# Design review: a nanobody against a glutaredoxin domain

The starting design was a 125-residue nanobody (VHH) that settled into no convincing pose on its target, a glutaredoxin domain-containing protein from Armatimonadota. Every structure and outcome here reflects a computer prediction of the interface, and none was measured in a laboratory.

Target sequence: MKILVYSTDWCSDCVRSKRLLKREGLVFQEIDIEEVPHSEDEMKVLNGGSRKIPTILIESESGRDILIEPSDPDLKSALNRHRTNG

Starting design: QVQLVESGGGSVQAGGSLRLSCAASGKDLEILTAGWFRQAPGKEREGVAALITFPGSTYYADSVKGRFTVSLDNAKNTVYLQMNSLKPEDTALYYCAARVDGGTVTITAKGYDYWGQGTQVTVSA

The predicted pose of the binder on its target:
Amino acid sequence: MKILVYSTDWCSDCVRSKRLLKREGLVFQEIDIEEVPHSEDEMKVLNGGSRKIPTILIESESGRDILIEPSDPDLKSALNRHRTNG
Amino acid sequence: QVQLVESGGGSVQAGGSLRLSCAASGKDLEILTAGWFRQAPGKEREGVAALITFPGSTYYADSVKGRFTVSLDNAKNTVYLQMNSLKPEDTALYYCAARVDGGTVTITAKGYDYWGQGTQVTVSA
Repeated sequence: MKILVYSTDWCSDCVRSKRLLKREGLVFQEIDIEEVPHSEDEMKVLNGGSRKIPTILIESESGRDILIEPSDPDLKSALNRHRTNG
Repeated sequence: QVQLVESGGGSVQAGGSLRLSCAASGKDLEILTAGWFRQAPGKEREGVAALITFPGSTYYADSVKGRFTVSLDNAKNTVYLQMNSLKPEDTALYYCAARVDGGTVTITAKGYDYWGQGTQVTVSA
């Protein structure tokens, strides 16, 4: 299972979602959309044109999920869908 | 422990091309983020290009976009920077950098765990 978080340093919702990922013992990567040129545009392609953070990409053999400002329950549900085959 | 060794630097005339290589070595090596930085005399080090291996995204400084391409050969654990249409302003010491552990990473210098010693690129008019 691979996880990427589009975020900024000032985003409290991003901190909350990253905290959940850490509690779950998950390794993830993070892109700061204010520091990485054009990464905001890439995020908008994934989330339908929105500047909403966090945008979280989860990929496994089960496929790919894109979560836009997820609640902790929604994030945990998506993580569980990707864990069924390790 | 990871070691990064750059090569491919040198002198070239404006309009020319160079390909930089960054060979990574270490036990159980998996590159999660690779980056290229440069520092010209009298200037601060700046990010040039980055590759995030998942989802395979590449990022470039505006000054090099369309001219430079970053890539990774997983079989060789080697990061490349293809530099085309070189300009005198590209003259700098070029560093490769890698992140091999998970966690929070920006593509700024603070997001990388290992650094090479640098290779010089000089572009003459």

All changes were in the binder, numbered sequentially along its chain rather than by an antibody scheme. Each variant was built from, and compared with, the best design so far, called the parent.

## Phenylalanine 54 to glycine, threonine 106 to histidine

The Gly54 and His106 changes were predicted to weaken affinity for the target. They stripped an aromatic ring from CDR2 and added one to CDR3. Neither parent nor variant docked reliably, so contacts could not explain the result, and the starting design stayed.

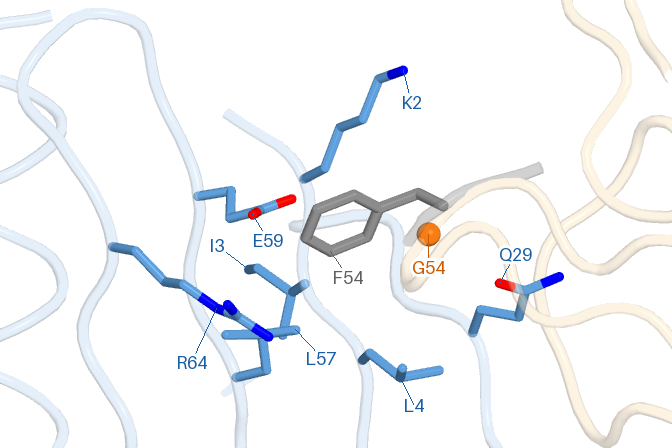
Phenylalanine 54 to glycine near target Lys2, Leu4, Leu57 and Glu59, with the old side chain gray, the new one orange and target residues blue. Dashes in these pictures mark polar contacts in a single prediction; the text counts only contacts that most of the models share.

## Threonine 53 to lysine, tyrosine 59 to valine

Lys53 with Val59 was expected to weaken the complex. CDR2 gained a positive charge and lost an aromatic ring with its hydroxyl. Again there was no dependable pose to interpret, and the pair was dropped.

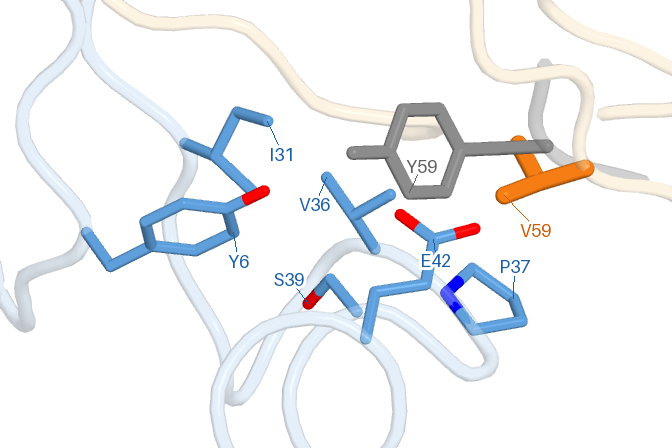
Tyrosine 59 to valine, with target Ile31, Val36, Ser39 and Glu42.

## Valine 105 to phenylalanine

Phe105 in CDR3 likely made a better binder than the parent. A well-defined pose appeared, with Phe105 hydrogen-bonding backbone to backbone with target Glu30 and packing against target Ile31 and Val36. The larger side chain probably covered enough hydrophobic surface to anchor the loop beside that strand. This variant became the parent.

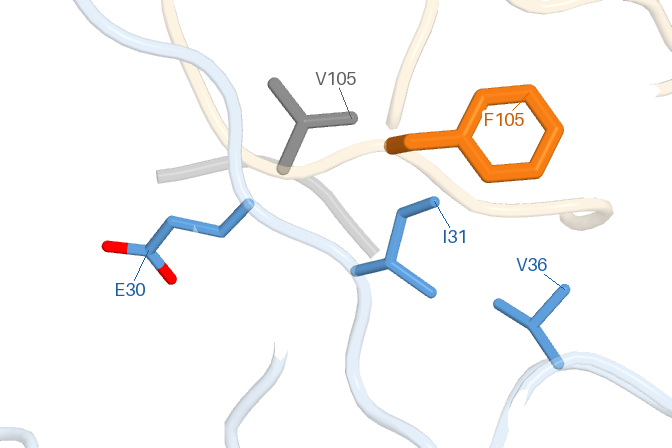
Valine 105 to phenylalanine, with target Glu30, Ile31 and Val36.

## Leucine 32 to isoleucine, serine 57 to glycine, glycine 102 to arginine

The variant with Ile32, Gly57 and Arg102 was predicted to bind far worse. In the parent, Leu32 of CDR1 rested on target Gln29, Ser57 of CDR2 hydrogen-bonded to target Glu42, and Gly102 of CDR3 grazed target Val27, Phe28 and Gln29. The pose became uncertain, perhaps through loss of the serine hydroxyl or crowding by arginine. All three changes were discarded.

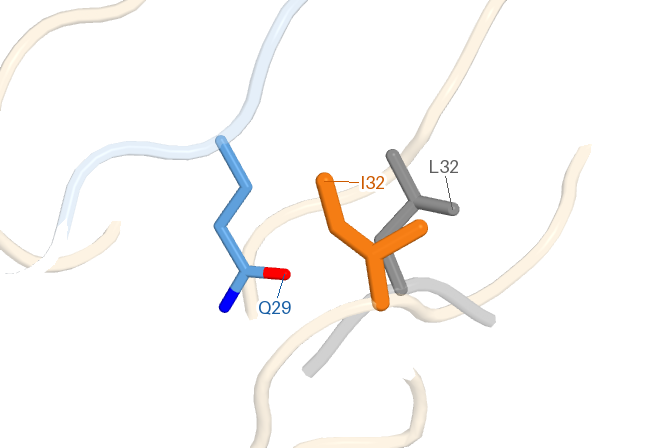
Leucine 32 to isoleucine, with target Gln29.

## Serine 57 to phenylalanine, tyrosine 59 to arginine

Phe57 and Arg59 together lowered predicted affinity. Both original residues had hydrogen-bonded to Glu42 on a target helix, and Tyr59 also packed against target Val36, Ser39 and Glu42. Arginine might seem a natural partner for glutamate, but no reliable pose remained, suggesting that charge could not replace the two hydroxyls and the tyrosine's fit. The parent was kept.

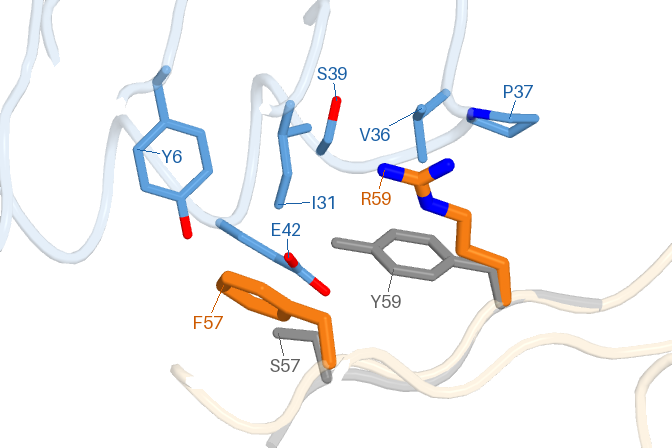
Tyrosine 59 to arginine and serine 57 to phenylalanine, laid onto the parent's pose, with target Val36, Ser39 and Glu42.

## Isoleucine 52 to asparagine, serine 57 to alanine, phenylalanine 105 to arginine

Asn52, Ala57 and Arg105 were expected to weaken the complex greatly. Ile52 in CDR2 and Phe105 had both packed on target Ile31, a nonpolar partner poorly suited to their polar replacements, and alanine could not keep the Ser57 bond to target Glu42. Any of these could have cost the variant its defined pose, and it was set aside.

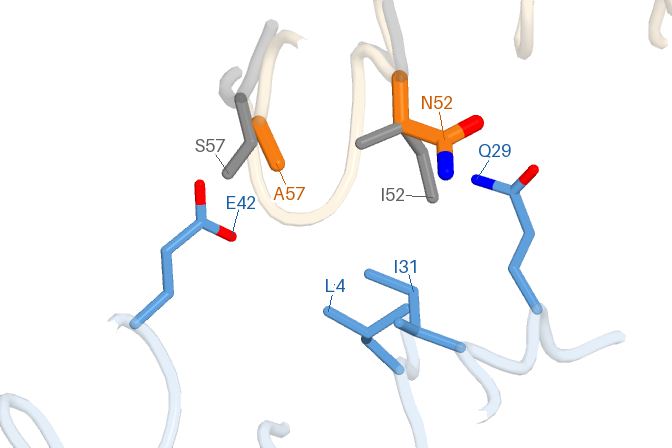
Isoleucine 52 to asparagine and serine 57 to alanine, laid onto the parent's pose, with target Leu4, Gln29, Ile31 and Glu42.

## Phenylalanine 54 to tryptophan

Trp54 in CDR2 likely made a poorer binder than the parent. Both rings lay against the same patch of target strands: Lys2, Ile3, Leu4, Leu57 and Glu59. The larger ring found no new partner, and the contacts did not explain the decline. Phe54 stayed.

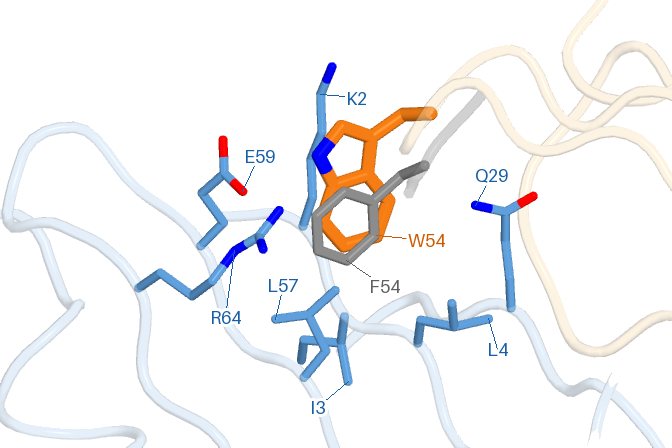
Phenylalanine 54 to tryptophan, with target Lys2, Ile3, Leu4, Leu57 and Glu59.

## Isoleucine 52 to leucine, isoleucine 107 to leucine

The variant with Leu52 and Leu107 was predicted to bind better. Position 52 traded target Gln29 and Ile31 for target Leu4, while position 107 in CDR3 stayed on target Pro37. Leucine branches farther from the backbone than isoleucine, which may have improved the fit at either site. Both changes were carried forward.

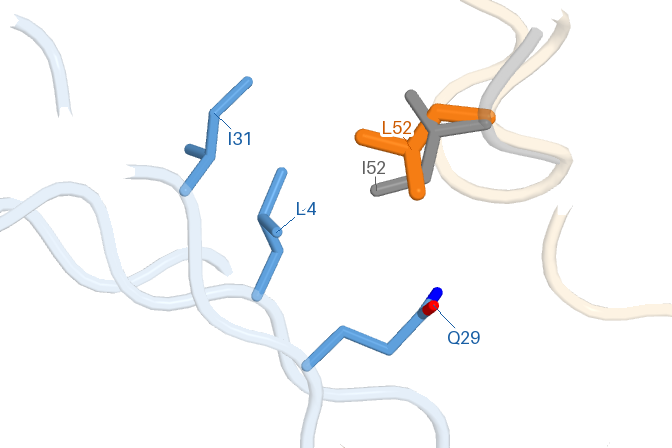
Isoleucine 52 to leucine, with target Leu4, Gln29 and Ile31.

## Phenylalanine 54 to tryptophan, with Leu52 and Leu107

On this parent, Trp54 reduced predicted affinity. It kept the phenylalanine's packing partners and added a hydrogen bond to target Glu59, while Leu52 picked up target Ile31. The added contacts left the decline unexplained, a reminder that a new hydrogen bond need not be a net gain. The change was not kept.

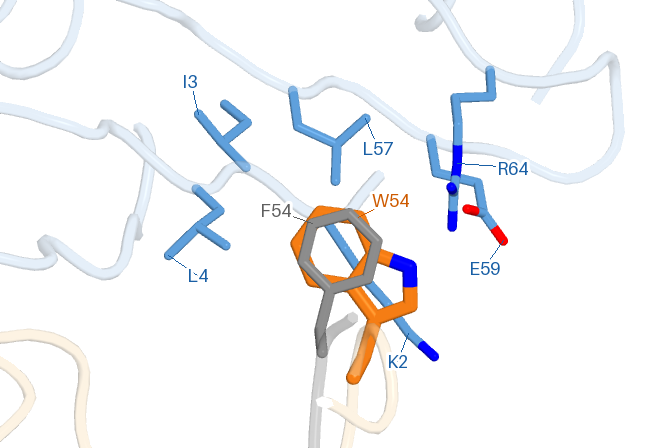
Phenylalanine 54 to tryptophan, with target Lys2, Leu4, Leu57 and Glu59.

## Phenylalanine 54 to threonine, leucine 107 to glutamate

Thr54 with Glu107 was expected to give a much weaker complex. Threonine was probably too small to cover the patch around target Leu4 and Leu57, and glutamate put a charge where leucine had packed on target Pro37. The variant had no trustworthy pose, and the parent stood.

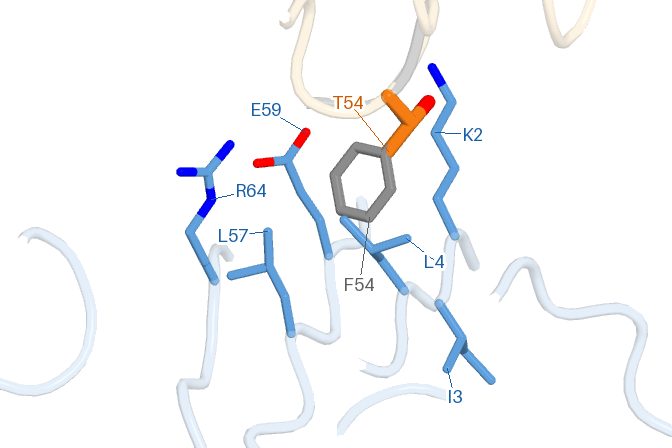
Phenylalanine 54 to threonine, laid onto the parent's pose, with target Lys2, Leu4, Leu57 and Glu59.

## Leucine 32 to tyrosine, phenylalanine 105 to methionine

Tyr32 and Met105 likely made a far poorer binder than the parent. Leu32 had packed on target Gln29, and Phe105 on target Ile31 and Val36. The docking became unreliable, perhaps because tyrosine was too bulky or flexible methionine could not stand in for a flat ring. Neither was retained.

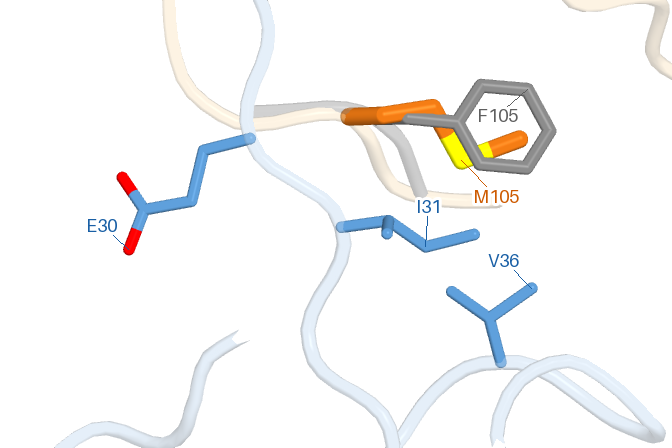
Phenylalanine 105 to methionine, with target Glu30, Ile31 and Val36.

## Threonine 33 to alanine, phenylalanine 54 to tryptophan, glycine 103 to glutamate

The variant with Ala33, Trp54 and Glu103 was predicted to bind better, and its pose shifted. Ala33 in CDR1 gave up the threonine's hydrogen bond to target Gln29. Trp54 kept the ring's packing and formed a backbone hydrogen bond to that glutamine, plus a hydrogen bond to target Glu59. In CDR3, Gly103 had paired with the backbone of target Phe28 and Glu30, whereas Glu103 only brushed target Val27.

Phe105 now made those backbone bonds and packed on target Gln29 instead of Ile31, while Leu107 also paired with the target Glu30 backbone. Leu52 gained target Ile31, and framework Asp62 and Lys65 reached target His38. Leu32 lost its packing on target Gln29, as did Thr104 on target Glu30.

Since tryptophan alone had twice fared worse, the gain probably depended on one or both accompanying changes, perhaps through the realignment of CDR3. All three entered the new parent.

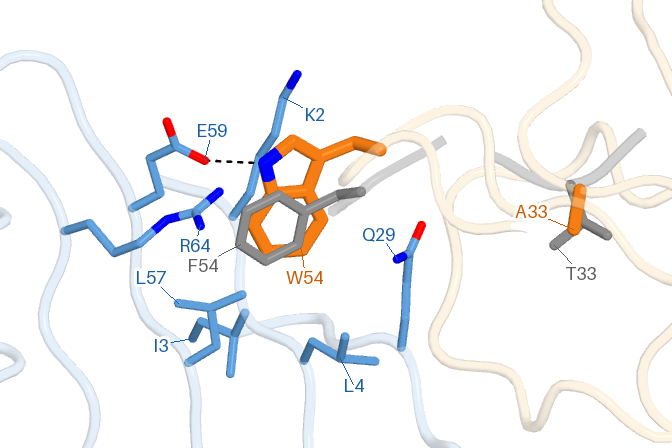
Phenylalanine 54 to tryptophan and threonine 33 to alanine, with target Leu4, Gln29, Leu57 and Glu59.

## Threonine 104 to leucine, phenylalanine 105 to serine

Leu104 with Ser105 sharply reduced predicted affinity. Thr104 had packed on target Phe28 and hydrogen-bonded to its backbone, which leucine's side chain could not do. Serine removed the ring lying on target Gln29. Either loss may have unseated CDR3, as no clear pose survived. The pair was dropped.

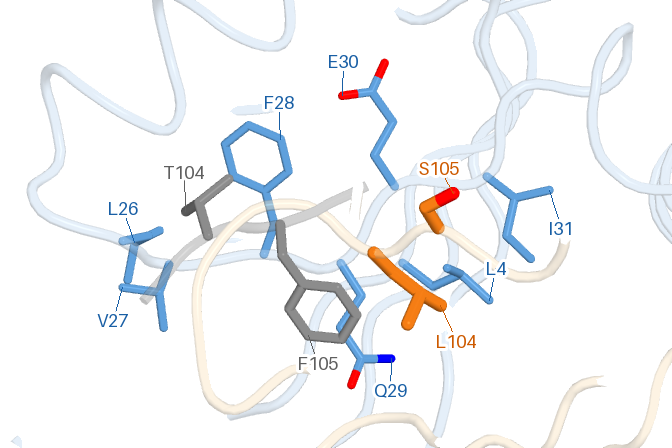
Threonine 104 to leucine and phenylalanine 105 to serine, laid onto the parent's pose, with target Phe28, Gln29 and Glu30.

## Phenylalanine 105 to valine, threonine 108 to serine

Val105 and Ser108 were expected to weaken the complex substantially. Valine kept the backbone bond to target Glu30 but lost the one to target Phe28 and the packing on target Gln29. The hydrogen bonds from Thr104 to target Phe28, and from Thr106 and Leu107 to target Glu30, also disappeared. Ser108 bonded to target Glu35, which threonine had only skimmed, but this did not compensate. The ring had probably helped hold its neighbors in place, and the parent was retained.

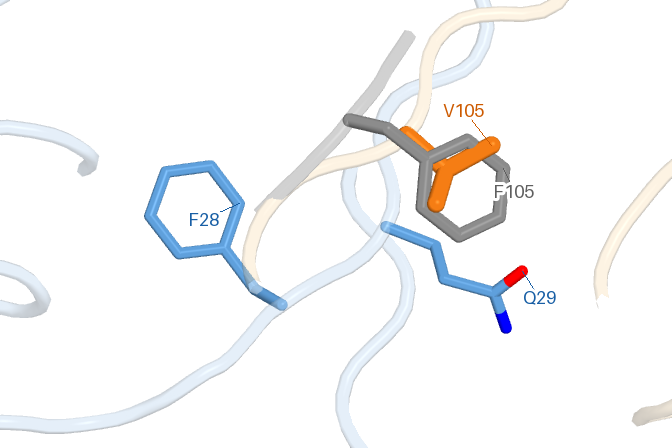
Phenylalanine 105 to valine, with target Phe28 and Gln29.

## Proline 55 to alanine, glutamate 103 to isoleucine

Ala55 and Ile103 likely made a much poorer binder than the parent, with no settled pose. Pro55 had packed on target Leu4 and may have stiffened CDR2 beside Trp54. Glu103 hardly touched target Val27, but a branched hydrophobic replacement could still have reshaped CDR3. Both changes were discarded.

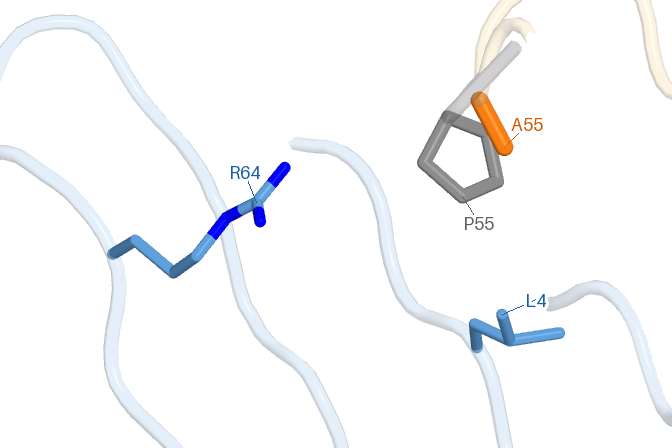
Proline 55 to alanine, laid onto the parent's pose, with target Leu4 and Arg64.

## Leucine 107 to threonine

The Thr107 variant was predicted to bind far worse. Leu107 had paired with the backbone of target Glu30 and packed on target Ile31. This single change left the pose undefined, suggesting that the backbone pairing needed support from a longer hydrophobic side chain. Leucine stayed.

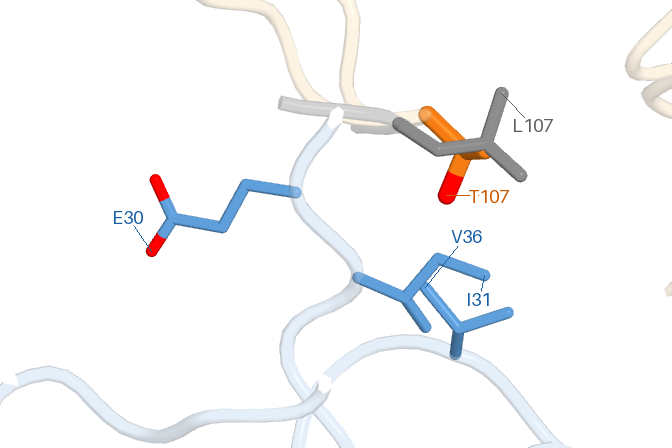
Leucine 107 to threonine, with target Glu30, Ile31 and Val36.

## Aspartate 28 to serine, threonine 108 to glycine

Ser28 with Gly108 improved predicted affinity. Position 28 in CDR1 made no lasting target contact before or after, and glycine lost the threonine's faint touch on target Glu35. Contacts therefore did not explain the gain, though glycine may have let CDR3 turn more easily after Leu107. This variant became the parent.

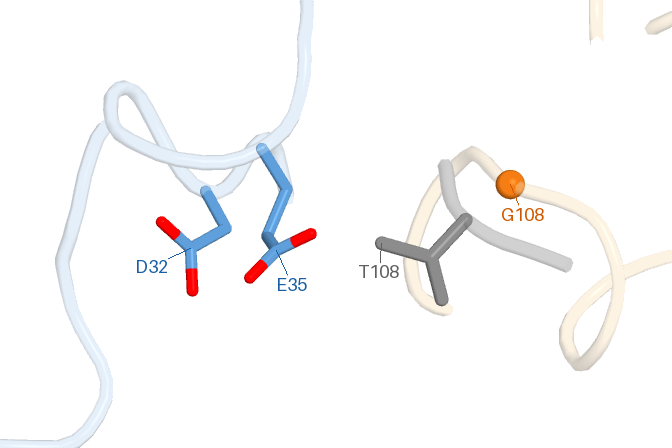
Threonine 108 to glycine, with target Asp32 and Glu35.

## Serine 57 to alanine, tyrosine 59 to glycine, glutamate 103 to leucine

Ala57, Gly59 and Leu103 were expected to weaken the complex severely. They removed both hydroxyls that bonded to target Glu42, along with the ring packed against target Ile31, Val36, Ser39 and Glu42. Those losses probably mattered more than replacing Glu103, which only skimmed target Val27. The variant did not dock convincingly and was set aside.

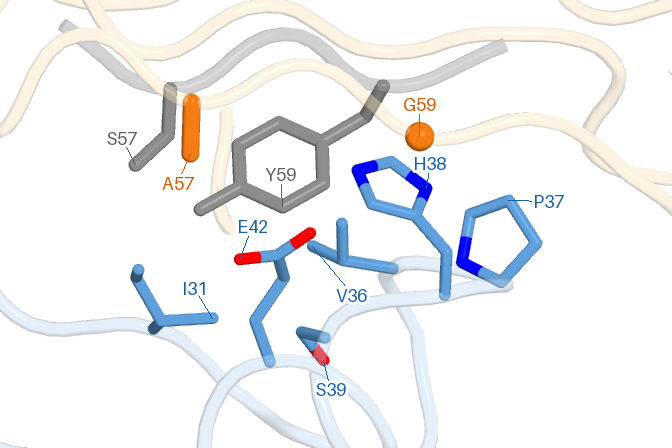
Tyrosine 59 to glycine and serine 57 to alanine, with target Ile31, Val36, Ser39 and Glu42.

## Serine 57 to tyrosine, phenylalanine 105 to leucine

Tyr57 and Leu105 likely made a far poorer binder than the parent. Tyrosine kept a hydroxyl but probably held it too far out to repeat the serine's bond to target Glu42, while leucine lacked the flat face that had covered target Gln29. No firm pose emerged, and the parent stayed.

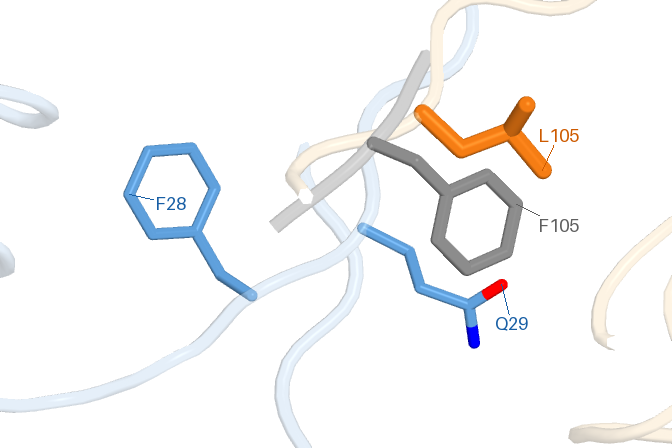
Phenylalanine 105 to leucine, with target Phe28 and Gln29.

## The final design and what the target wanted

The best design was the variant that introduced Ser28 and Gly108, which also carried Ala33, Leu52, Trp54, Glu103, Phe105 and Leu107. It had a well-defined modelled interface and was predicted to bind far better than the start.

Final design: QVQLVESGGGSVQAGGSLRLSCAASGKSLEILAAGWFRQAPGKEREGVAALLTWPGSTYYADSVKGRFTVSLDNAKNTVYLQMNSLKPEDTALYYCAARVDGETFTLGAKGYDYWGQGTQVTVSA

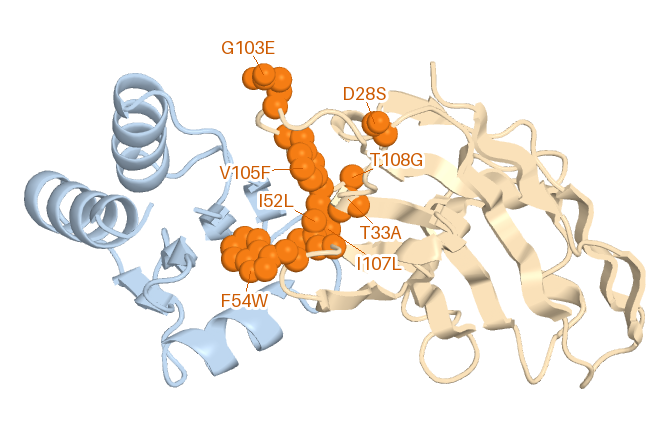
The whole final complex, target pale blue and binder pale orange, with side chains that differ from the start as orange spheres.

The predictions favored a CDR3 running alongside target Phe28 to Ile31. Phe105 and Leu107 paired with that backbone, Thr104 hydrogen-bonded to target Phe28, and Thr106 to target Glu30. The strongest evidence, from single changes, supported an aromatic ring at 105 and a sizable hydrophobic side chain at 107.

In CDR2, they favored Leu52, an aromatic at 54 and Pro55 over the patch around target Leu4, with tryptophan preferred only in the company of Ala33 and Glu103. The hydroxyls of Ser57 and Tyr59 met target Glu42, while framework Asp62 and Lys65 met target His38.

The predictions argued against small or polar replacements at the hydrophobic anchors, and every variant that replaced Phe105, Ser57 or Tyr59 fared worse. Those variants all combined changes, so the evidence was firmer for preserving the whole arrangement than for any one residue's share.